Side-chain swaps in a nanobody against a HicA family toxin

A surface that mixes charged side chains with hydrophobic ones poses a chemical problem: a binder must cover the greasy parts without stranding polar groups away from water. The surface here belonged to a HicA family addiction module toxin from Candidatus Atribacteria bacterium HGW-Atribacteria-1. All structures and outcomes below were computed from a structural model and, though plausible, remain unverified by experiment.

Target sequence: MSKYPIISGKRLIKALLKEGYIVYKGRRGKLGKGSHVSMKHPNNNRIITIVPNTSKDITKGLLATIRRQLNLSKEEFIKILSNS

Starting nanobody: QVQLVESGGGLVQAGGSLRLSCAASGNISKHPIAGWYRQTPGSQRELVATIRLRGPSYAGNTNYVDSVKGRFTISGDNAKNTVYLQMSSLKPEDTAVYYCNLYLNILEEIKSYEYWGQGTQVTVSS

This is the structural model for those sequences.
Amino acid sequence: MSKYPIISGKRLIKALLKEGYIVYKGRRGKLGKGSHVSMKHPNNNRIITIVPNTSKDITKGLLATIRRQLNLSKEEFIKILSNS
Amino acid sequence: QVQLVESGGGLVQAGGSLRLSCAASGNISKHPIAGWYRQTPGSQRELVATIRLRGPSYAGNTNYVDSVKGRFTISGDNAKNTVYLQMSSLKPEDTAVYYCNLYLNILEEIKSYEYWGQGTQVTVSS
């Protein structure tokens, strides 16, 4: 029923931005720069993740980690990713 | 770049209703999550409600803090670039300055911008 799609880090970041998660300055410096992008829920600072800013595909393990950090069910997450 | 202007505040008796408006000066329909926050002197701003004006949200477009569920309704009018907060069954503890908030995401730049209005006072008398 629900398999994680093949998706790059850059496309994952864009899908999360479309869903309304926001980029913020984490411990990695400037917004939208560097090898990783810190993202959070706009209304709950405890819901955060870090996504590799890469054109390479994200492993299923890392996708699952990101999903859990964002407090998303597998179904919700896959729906978000389908809009990349 | 986006300017937000709140209106509709005022003095109202407990049990009464008010409708707040937040008009945005720019096109917000592509990426916005809009929200209402409130603040009393000496406290941090508290989230009240959010709405997704766009996007593929599976679980619907709105979210509320528990203390206002069933009493407040957030809505949007994308044609007018305006977000509303309908407040009913108002209580004295709802007295605060209410602020409109907007996040704008720029996907190509992987950037997020945050905008705030100047606030509108709501005072609920007993």
């Amino acid at each position: 029923m629900s398999k994680y799609p093949i998706i790059s880090g850059k496309r994952l970041i864009k899908a999360l931005l479309k869903e309304g998660y926001i980029v913020y300055k984490g411990r990695r410096g400037k917004l939208g720069k560097g090898s990783h992008v810190s993202m959070k829920h706009p209304n709950n600072n405890r819901i955060i993740t870090i996504v590799p800013n890469t054109s390479k595909d994200i492993t299923k393990g890392l996708l699952a980690t990101i999903r859990r950090q964002l407090n998303l069910s597998k179904e919700e997450f896959i729906k978000i990713l389908s809009n990349s | 770049q986006v300017q937000l202007v709140e209106s509709g505040g005022g003095l109202v008796q407990a049990g009464g209703s008010l409708r707040l408006s937040c008009a945005a000066s720019g096109n917000i329909s592509k990426h916005p999550i809009a929200g209402w926050y409130r603040q009393t002197p000496g406290s941090q701003r508290e989230l009240v409600a959010t709405i997704r004006l766009r996007g593929p949200s599976y679980a619907g477009n709105t979210n509320y803090v528990d203390s206002v569920k069933g009493r407040f309704t957030i809505s949007g009018d994308n044609a007018k670039n305006t977000v509303y907060l309908q407040m009913s069954s108002l209580k004295p503890e709802d007295t605060a300055v209410y602020y409109c908030n907007l996040y704008l995401n720029i996907l190509e730049e992987i950037k997020s911008y945050e905008y705030w209005g100047q606030g509108t006072q709501v005072t609920v008398s007993s």

Numbering is sequential along each chain, not by an antibody scheme. Residues are the binder's unless assigned to the target. Each mutant was made from the baseline, the best design at that point, and compared with it.

(1) After S57I and S112Q, the binder was predicted to hold the target far more loosely than the baseline did. S57 in CDR2 had only grazed target E19 and K79, whereas S112 in CDR3 had lain against target I22 and V23, hydrogen-bonding to the V23 backbone. Glutamine may have been too long there, but the mutant could not be placed reliably.

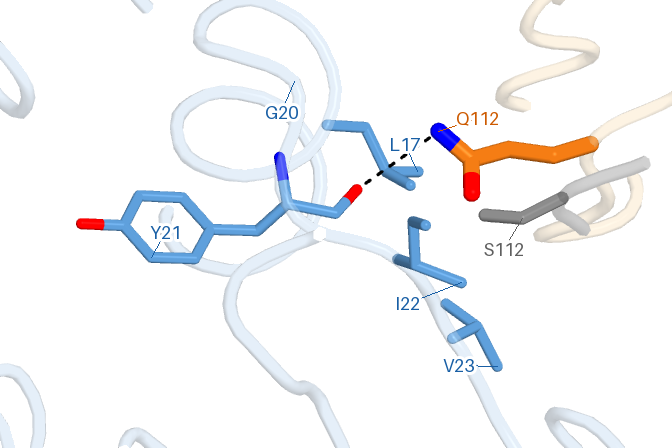
S112Q near target L17, G20, Y21, I22 and V23, with the old side chain gray, the new one orange and the target's residues blue. Each close-up shows one of several predicted models, with close polar atoms joined by dashes; a bond that most other predictions lack is treated as absent in the text.

(2) Y58P with Y103G greatly weakened predicted binding. Y58 in CDR2 had made no lasting contact, but Y103 in CDR3 had covered target I22 and P42 and hydrogen-bonded to the P42 backbone. No dependable complex emerged. Losing that ring was a plausible cause, though proline could also have distorted CDR2.

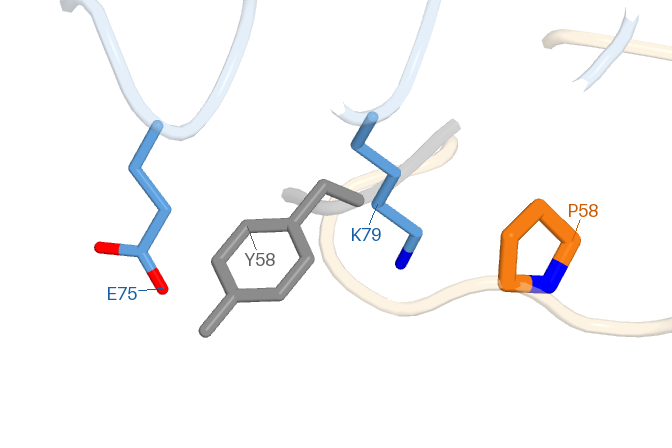
Y58P near target E75 and K79, with the mutant laid onto the earlier design's pose.

(3) The modelled grip of the P56V/L107F mutant neither tightened nor loosened. V56 in CDR2 kept proline's contact with target N83, added K79 and I80, and made a backbone hydrogen bond to target E19. F107 in CDR3 met target K14, L17 and K18, as leucine had, while S112 lost its packing against target V23. The baseline stayed.

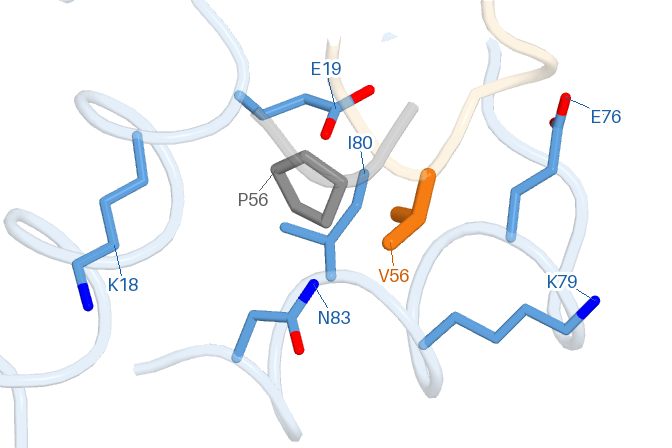
P56V beside target K18, E19, E76, K79, I80 and N83.

(4) With T50S and S112V, the expected hold was far looser. T50 in CDR2 had rested against target N43, and serine lacked its methyl group. Valine lacked the hydroxyl with which S112 probably bonded to the target backbone. The mutant's position was too uncertain to separate these effects.

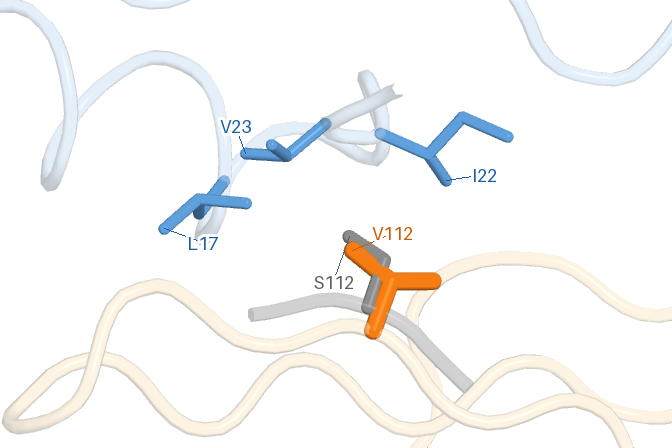
S112V near target L17, I22 and V23.

(5) G55A and S57V, both in CDR2, strengthened predicted binding. Glycine and serine had only brushed the target. A55 now touched target E19, while V57 lay against target E19, K79 and I80 and bonded to E19 through its backbone. P56 also reached target K18 and E19, and R52 bonded to target H41. Small hydrophobic groups appeared to seat the loop better, and this mutant became the baseline.

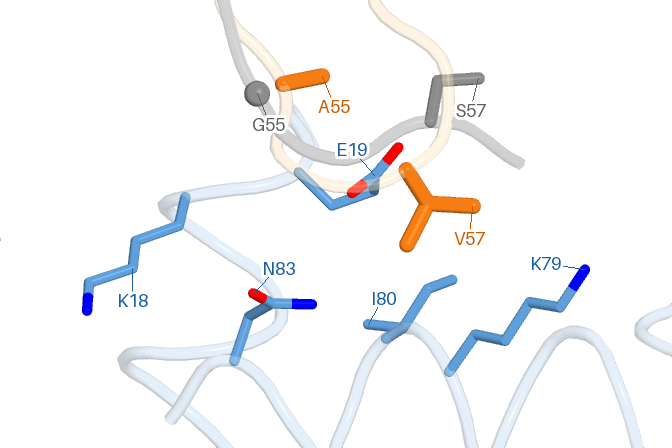
S57V and G55A with target K18, E19, K79, I80 and N83.

(6) The computed grip of the R52W/A55P mutant was about unchanged. R52 in CDR2 had hydrogen-bonded to target H41 and the E19 backbone; tryptophan instead spread across target E19, G20, H41 and P42. P55 still touched target E19, and Y58 reached target L72, but P56 and V57 lost contacts. Gains and losses may have cancelled, and neither swap was kept.

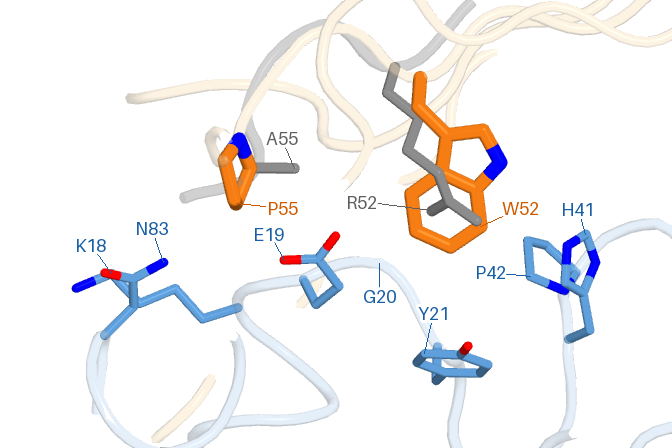
R52W and A55P with target K18, E19, G20, Y21, H41, P42 and N83.

(7) After V57L and Y58K, the binder was predicted to hold on about as tightly as the baseline, which was retained. L57 stayed against target K79 and I80 and traded packing with E19 for E76. K58 replaced tyrosine's hydrogen bond to target E76 with a salt bridge. Both positions kept their backbone bonds to target E19, which may explain the tolerance.

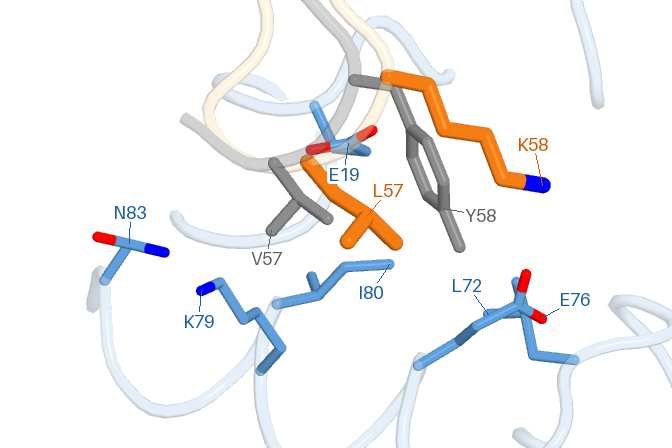
V57L and Y58K among target E19, L72, E76, K79, I80 and N83.

(8) R52N with L107W left predicted binding as it was, and the baseline stood. Asparagine gave up arginine's hydrogen bonds and found no steady partner, suggesting those bonds were dispensable. W107 covered target K14, L17 and K18, as leucine had, while E108 lost its salt bridge to target K14.

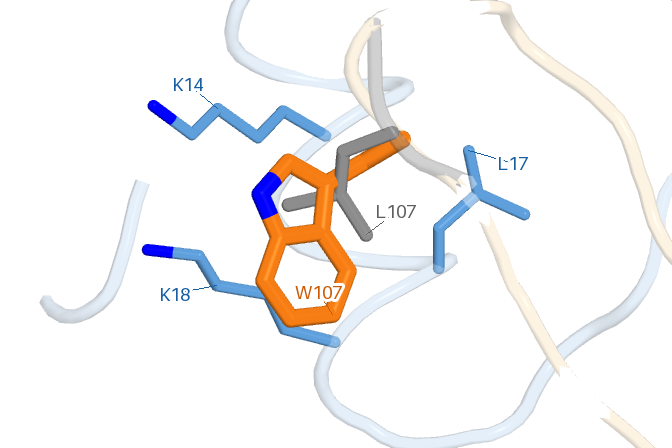
L107W against target K14, L17 and K18.

(9) The expected grip of the N105L/E108W mutant loosened sharply. In CDR3, N105 had hydrogen-bonded to the backbone of target L17 and Y21, and E108 had paired with target K14. Neither hydrophobic replacement could supply those interactions, and no trustworthy pose resulted. Since the salt bridge had vanished harmlessly in mutant 8, N105L was the likelier cause.

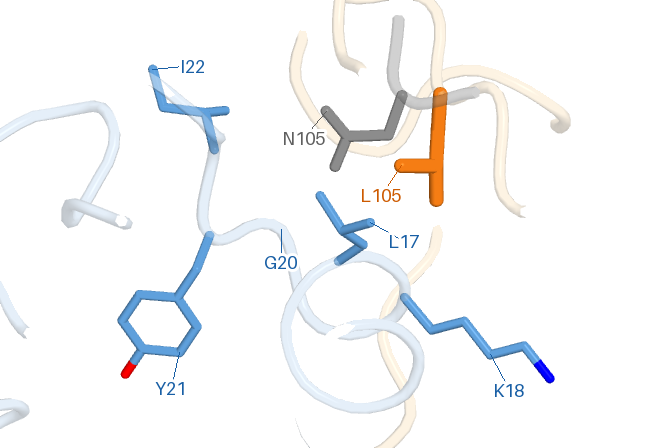
N105L near target L17, K18, G20, Y21 and I22.

(10) After A55Y and N105S, the modelled hold was far looser. Tyrosine lost alanine's contact with target E19. Serine still touched target L17 but no longer bonded to the target backbone, probably because it was too short. Y58 also lost its hydrogen bonds to target E19 and E76, so both loops suffered.

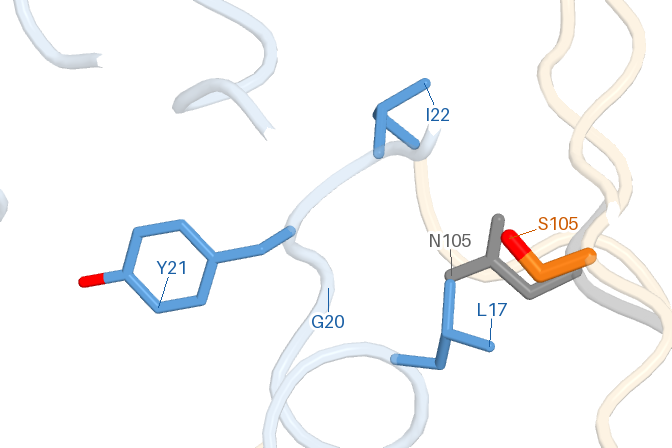
N105S near target L17, G20, Y21 and I22.

(11) P56A and Y103F left computed binding about the same and were not adopted. Alanine kept target N83 and exchanged proline's packing against target K18 and E19 for a backbone bond to E19. Phenylalanine covered target I22 and P42 as tyrosine had, suggesting that the ring sufficed here. A hydrogen bond to target N43 passed from T50 to framework Y37.

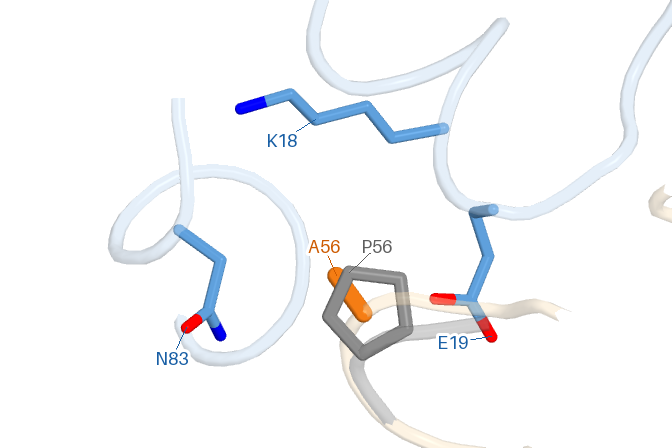
P56A beside target K18, E19 and N83.

(12) The predicted grip of the Y58M/N105F mutant loosened greatly. Methionine kept the backbone bond to target E19 and reached target Y21, but lost E76. F105 lay against target L17 and K18 without asparagine's backbone bonds, and R52, P56 and E108 also lost contacts. Added hydrophobic surface apparently could not replace the amide.

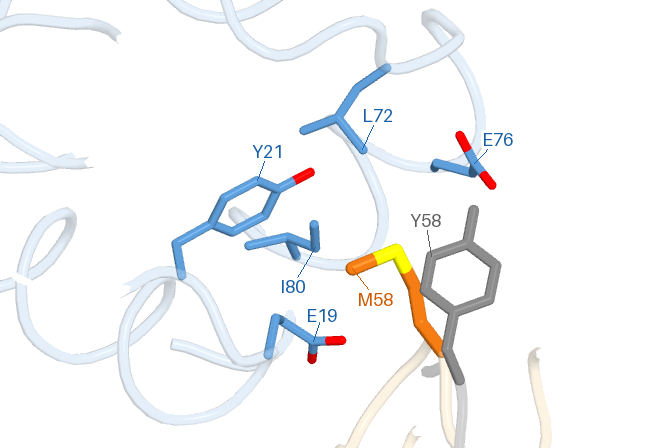
Y58M among target E19, Y21, L72, E76 and I80.

(13) After R52V and I110L, the binder was predicted to hold on more tightly, and this mutant became the baseline. Valine shed arginine's hydrogen bonds and only skimmed target E19. In CDR3, L110 kept target I13 and exchanged V37 for K14. Leucine's shape may have suited that helix, but the contacts did not clearly explain the gain or assign it to either swap.

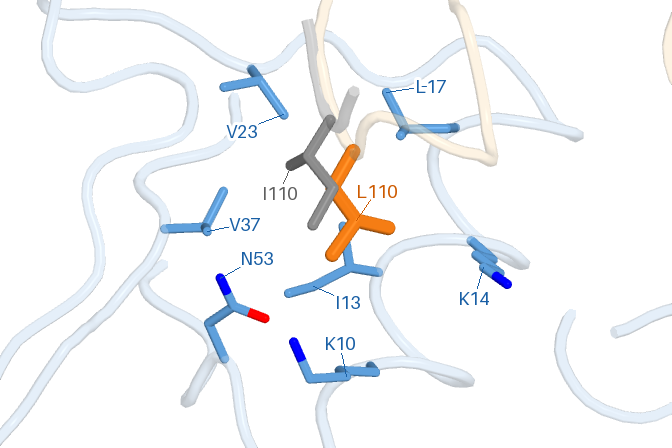
I110L with target K10, I13, K14, L17, V23, V37 and N53.

(14) T50R with S112D severely weakened expected binding, and the model found no reliable placement. T50 had hydrogen-bonded to target N43, where arginine may have been too bulky. Aspartate would have put a charge beside hydrophobic target I22 and V23, where serine had bonded to the backbone.

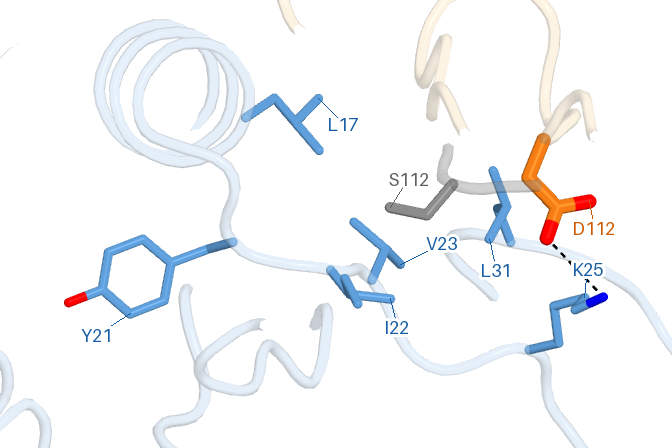
S112D near target L17, Y21, I22, V23, K25 and L31.

(15) The modelled grip of the I33V/L104I mutant tightened, making it the baseline. In CDR1, V33 kept target G20 and P42 and added I22. Position 104 in CDR3 made no lasting contact before or after. Y58 traded its hydrogen bond to target E76 for one to Y21 and settled against target Y21 and H41, while V57 lost target I80 and L107 lost target K14. Either swap may have prompted this reseating.

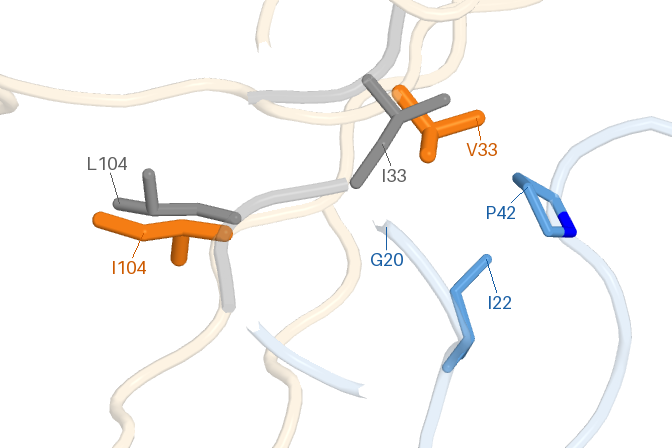
I33V and L104I with target G20, I22 and P42.

(16) After P32Y and R54E, the predicted hold was about as tight as before, and the baseline remained. P32 in CDR1 had grazed target G20, and tyrosine found no steady partner. Position 54 in CDR2 only brushed target K18 with either charge, while L107 regained target K14. Both swapped positions seemed peripheral.

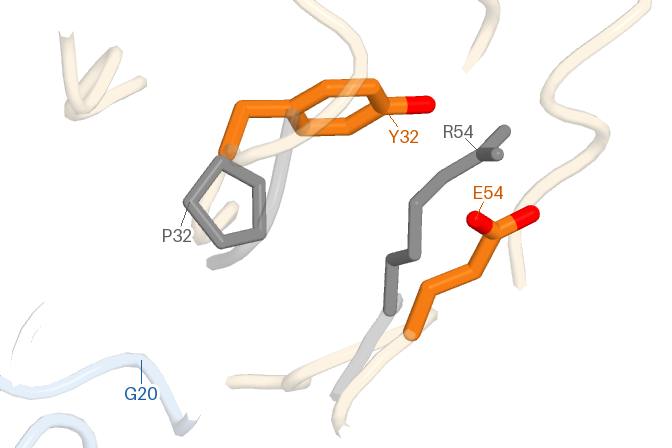
R54E and P32Y with target G20.

(17) P56M with Y103F weakened computed binding. Methionine touched target K79 and N83 and made a backbone bond to E19, but lost proline's packing against target K18 and E19. V57 gained target E76 and I80 as Y58 lost I80. F103 kept target I22 but lacked the hydrogen bond that tyrosine now made to target K40. Y103F had been tolerated in mutant 11, so this newer bond or the methionine could explain the difference.

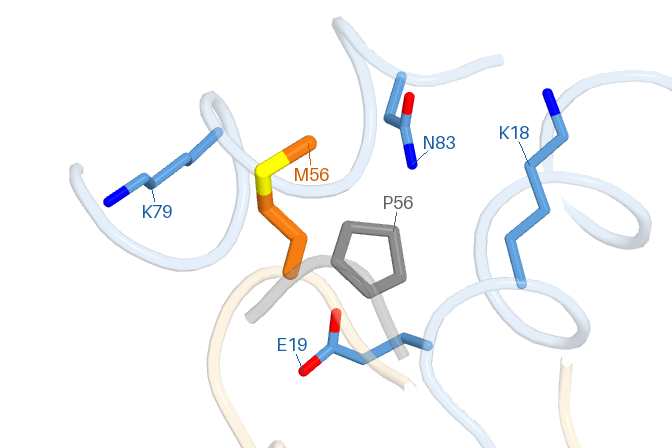
P56M beside target K18, E19, K79 and N83.

(18) The expected grip of the V33L/Y58V mutant loosened markedly. Leucine kept only target P42, losing G20 and I22. V58 retained target I80 and the backbone bond to E19 and reached E76, but lost tyrosine's contacts with target Y21, H41 and P42. A55 and P56 lost contacts too, suggesting a poorer fit across both loops.

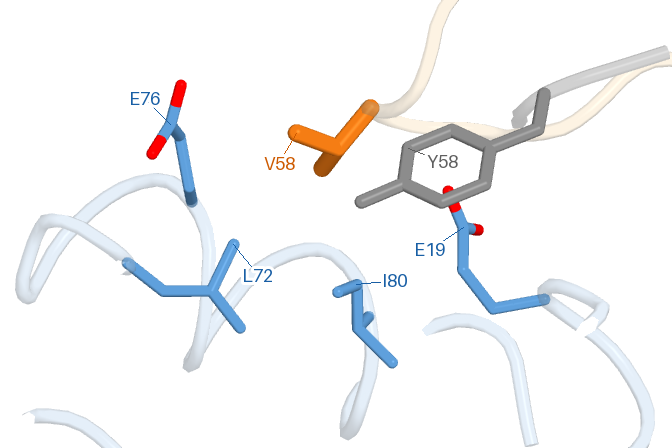
Y58V near target E19, L72, E76 and I80, with the old binder laid onto the new pose.

The best design was mutant 15, carrying I33V, R52V, G55A, S57V, L104I and I110L. It was predicted to bind far better than the start, with a confidently modelled interface.

Final nanobody: QVQLVESGGGLVQAGGSLRLSCAASGNISKHPVAGWYRQTPGSQRELVATIVLRAPVYAGNTNYVDSVKGRFTISGDNAKNTVYLQMSSLKPEDTAVYYCNLYINILEELKSYEYWGQGTQVTVSS

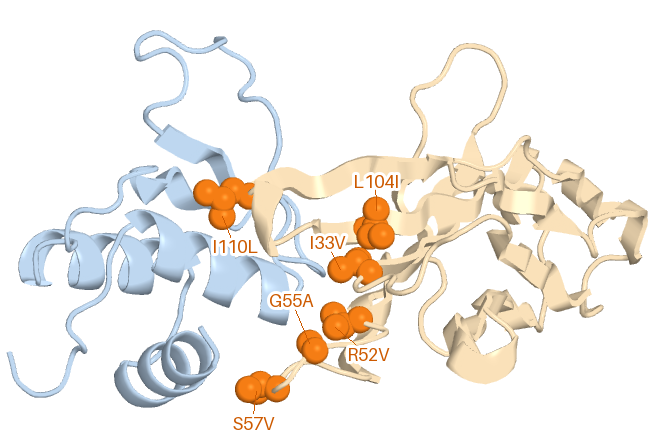
The final complex, with the target pale blue, the binder pale orange and side chains that differ from the start as orange spheres.

The predictions favored small polar side chains facing the target's backbone: asparagine at 105 for target L17 and Y21, and serine at 112 for target V23. Every mutant that replaced either fared far worse, although always alongside another swap. Threonine at 50, with framework N61 and N63, held target N43.

Around these, the predictions favored modest hydrophobic groups: valine at 33 and 52 near target P42, alanine at 55 and valine at 57 around target E19, and leucine at 110 against target K10, I13 and K14. Tyrosines suited 58, spanning target E19, Y21 and H41, and 103, covering target I22 and bonding to K40. Position 107 accepted leucine or an aromatic ring, and a new salt bridge at 58 brought no evident gain. The changes to avoid were replacing N105, S112 or T50, stripping the ring from 103, and, less certainly, placing tyrosine at 55 or leucine at 33.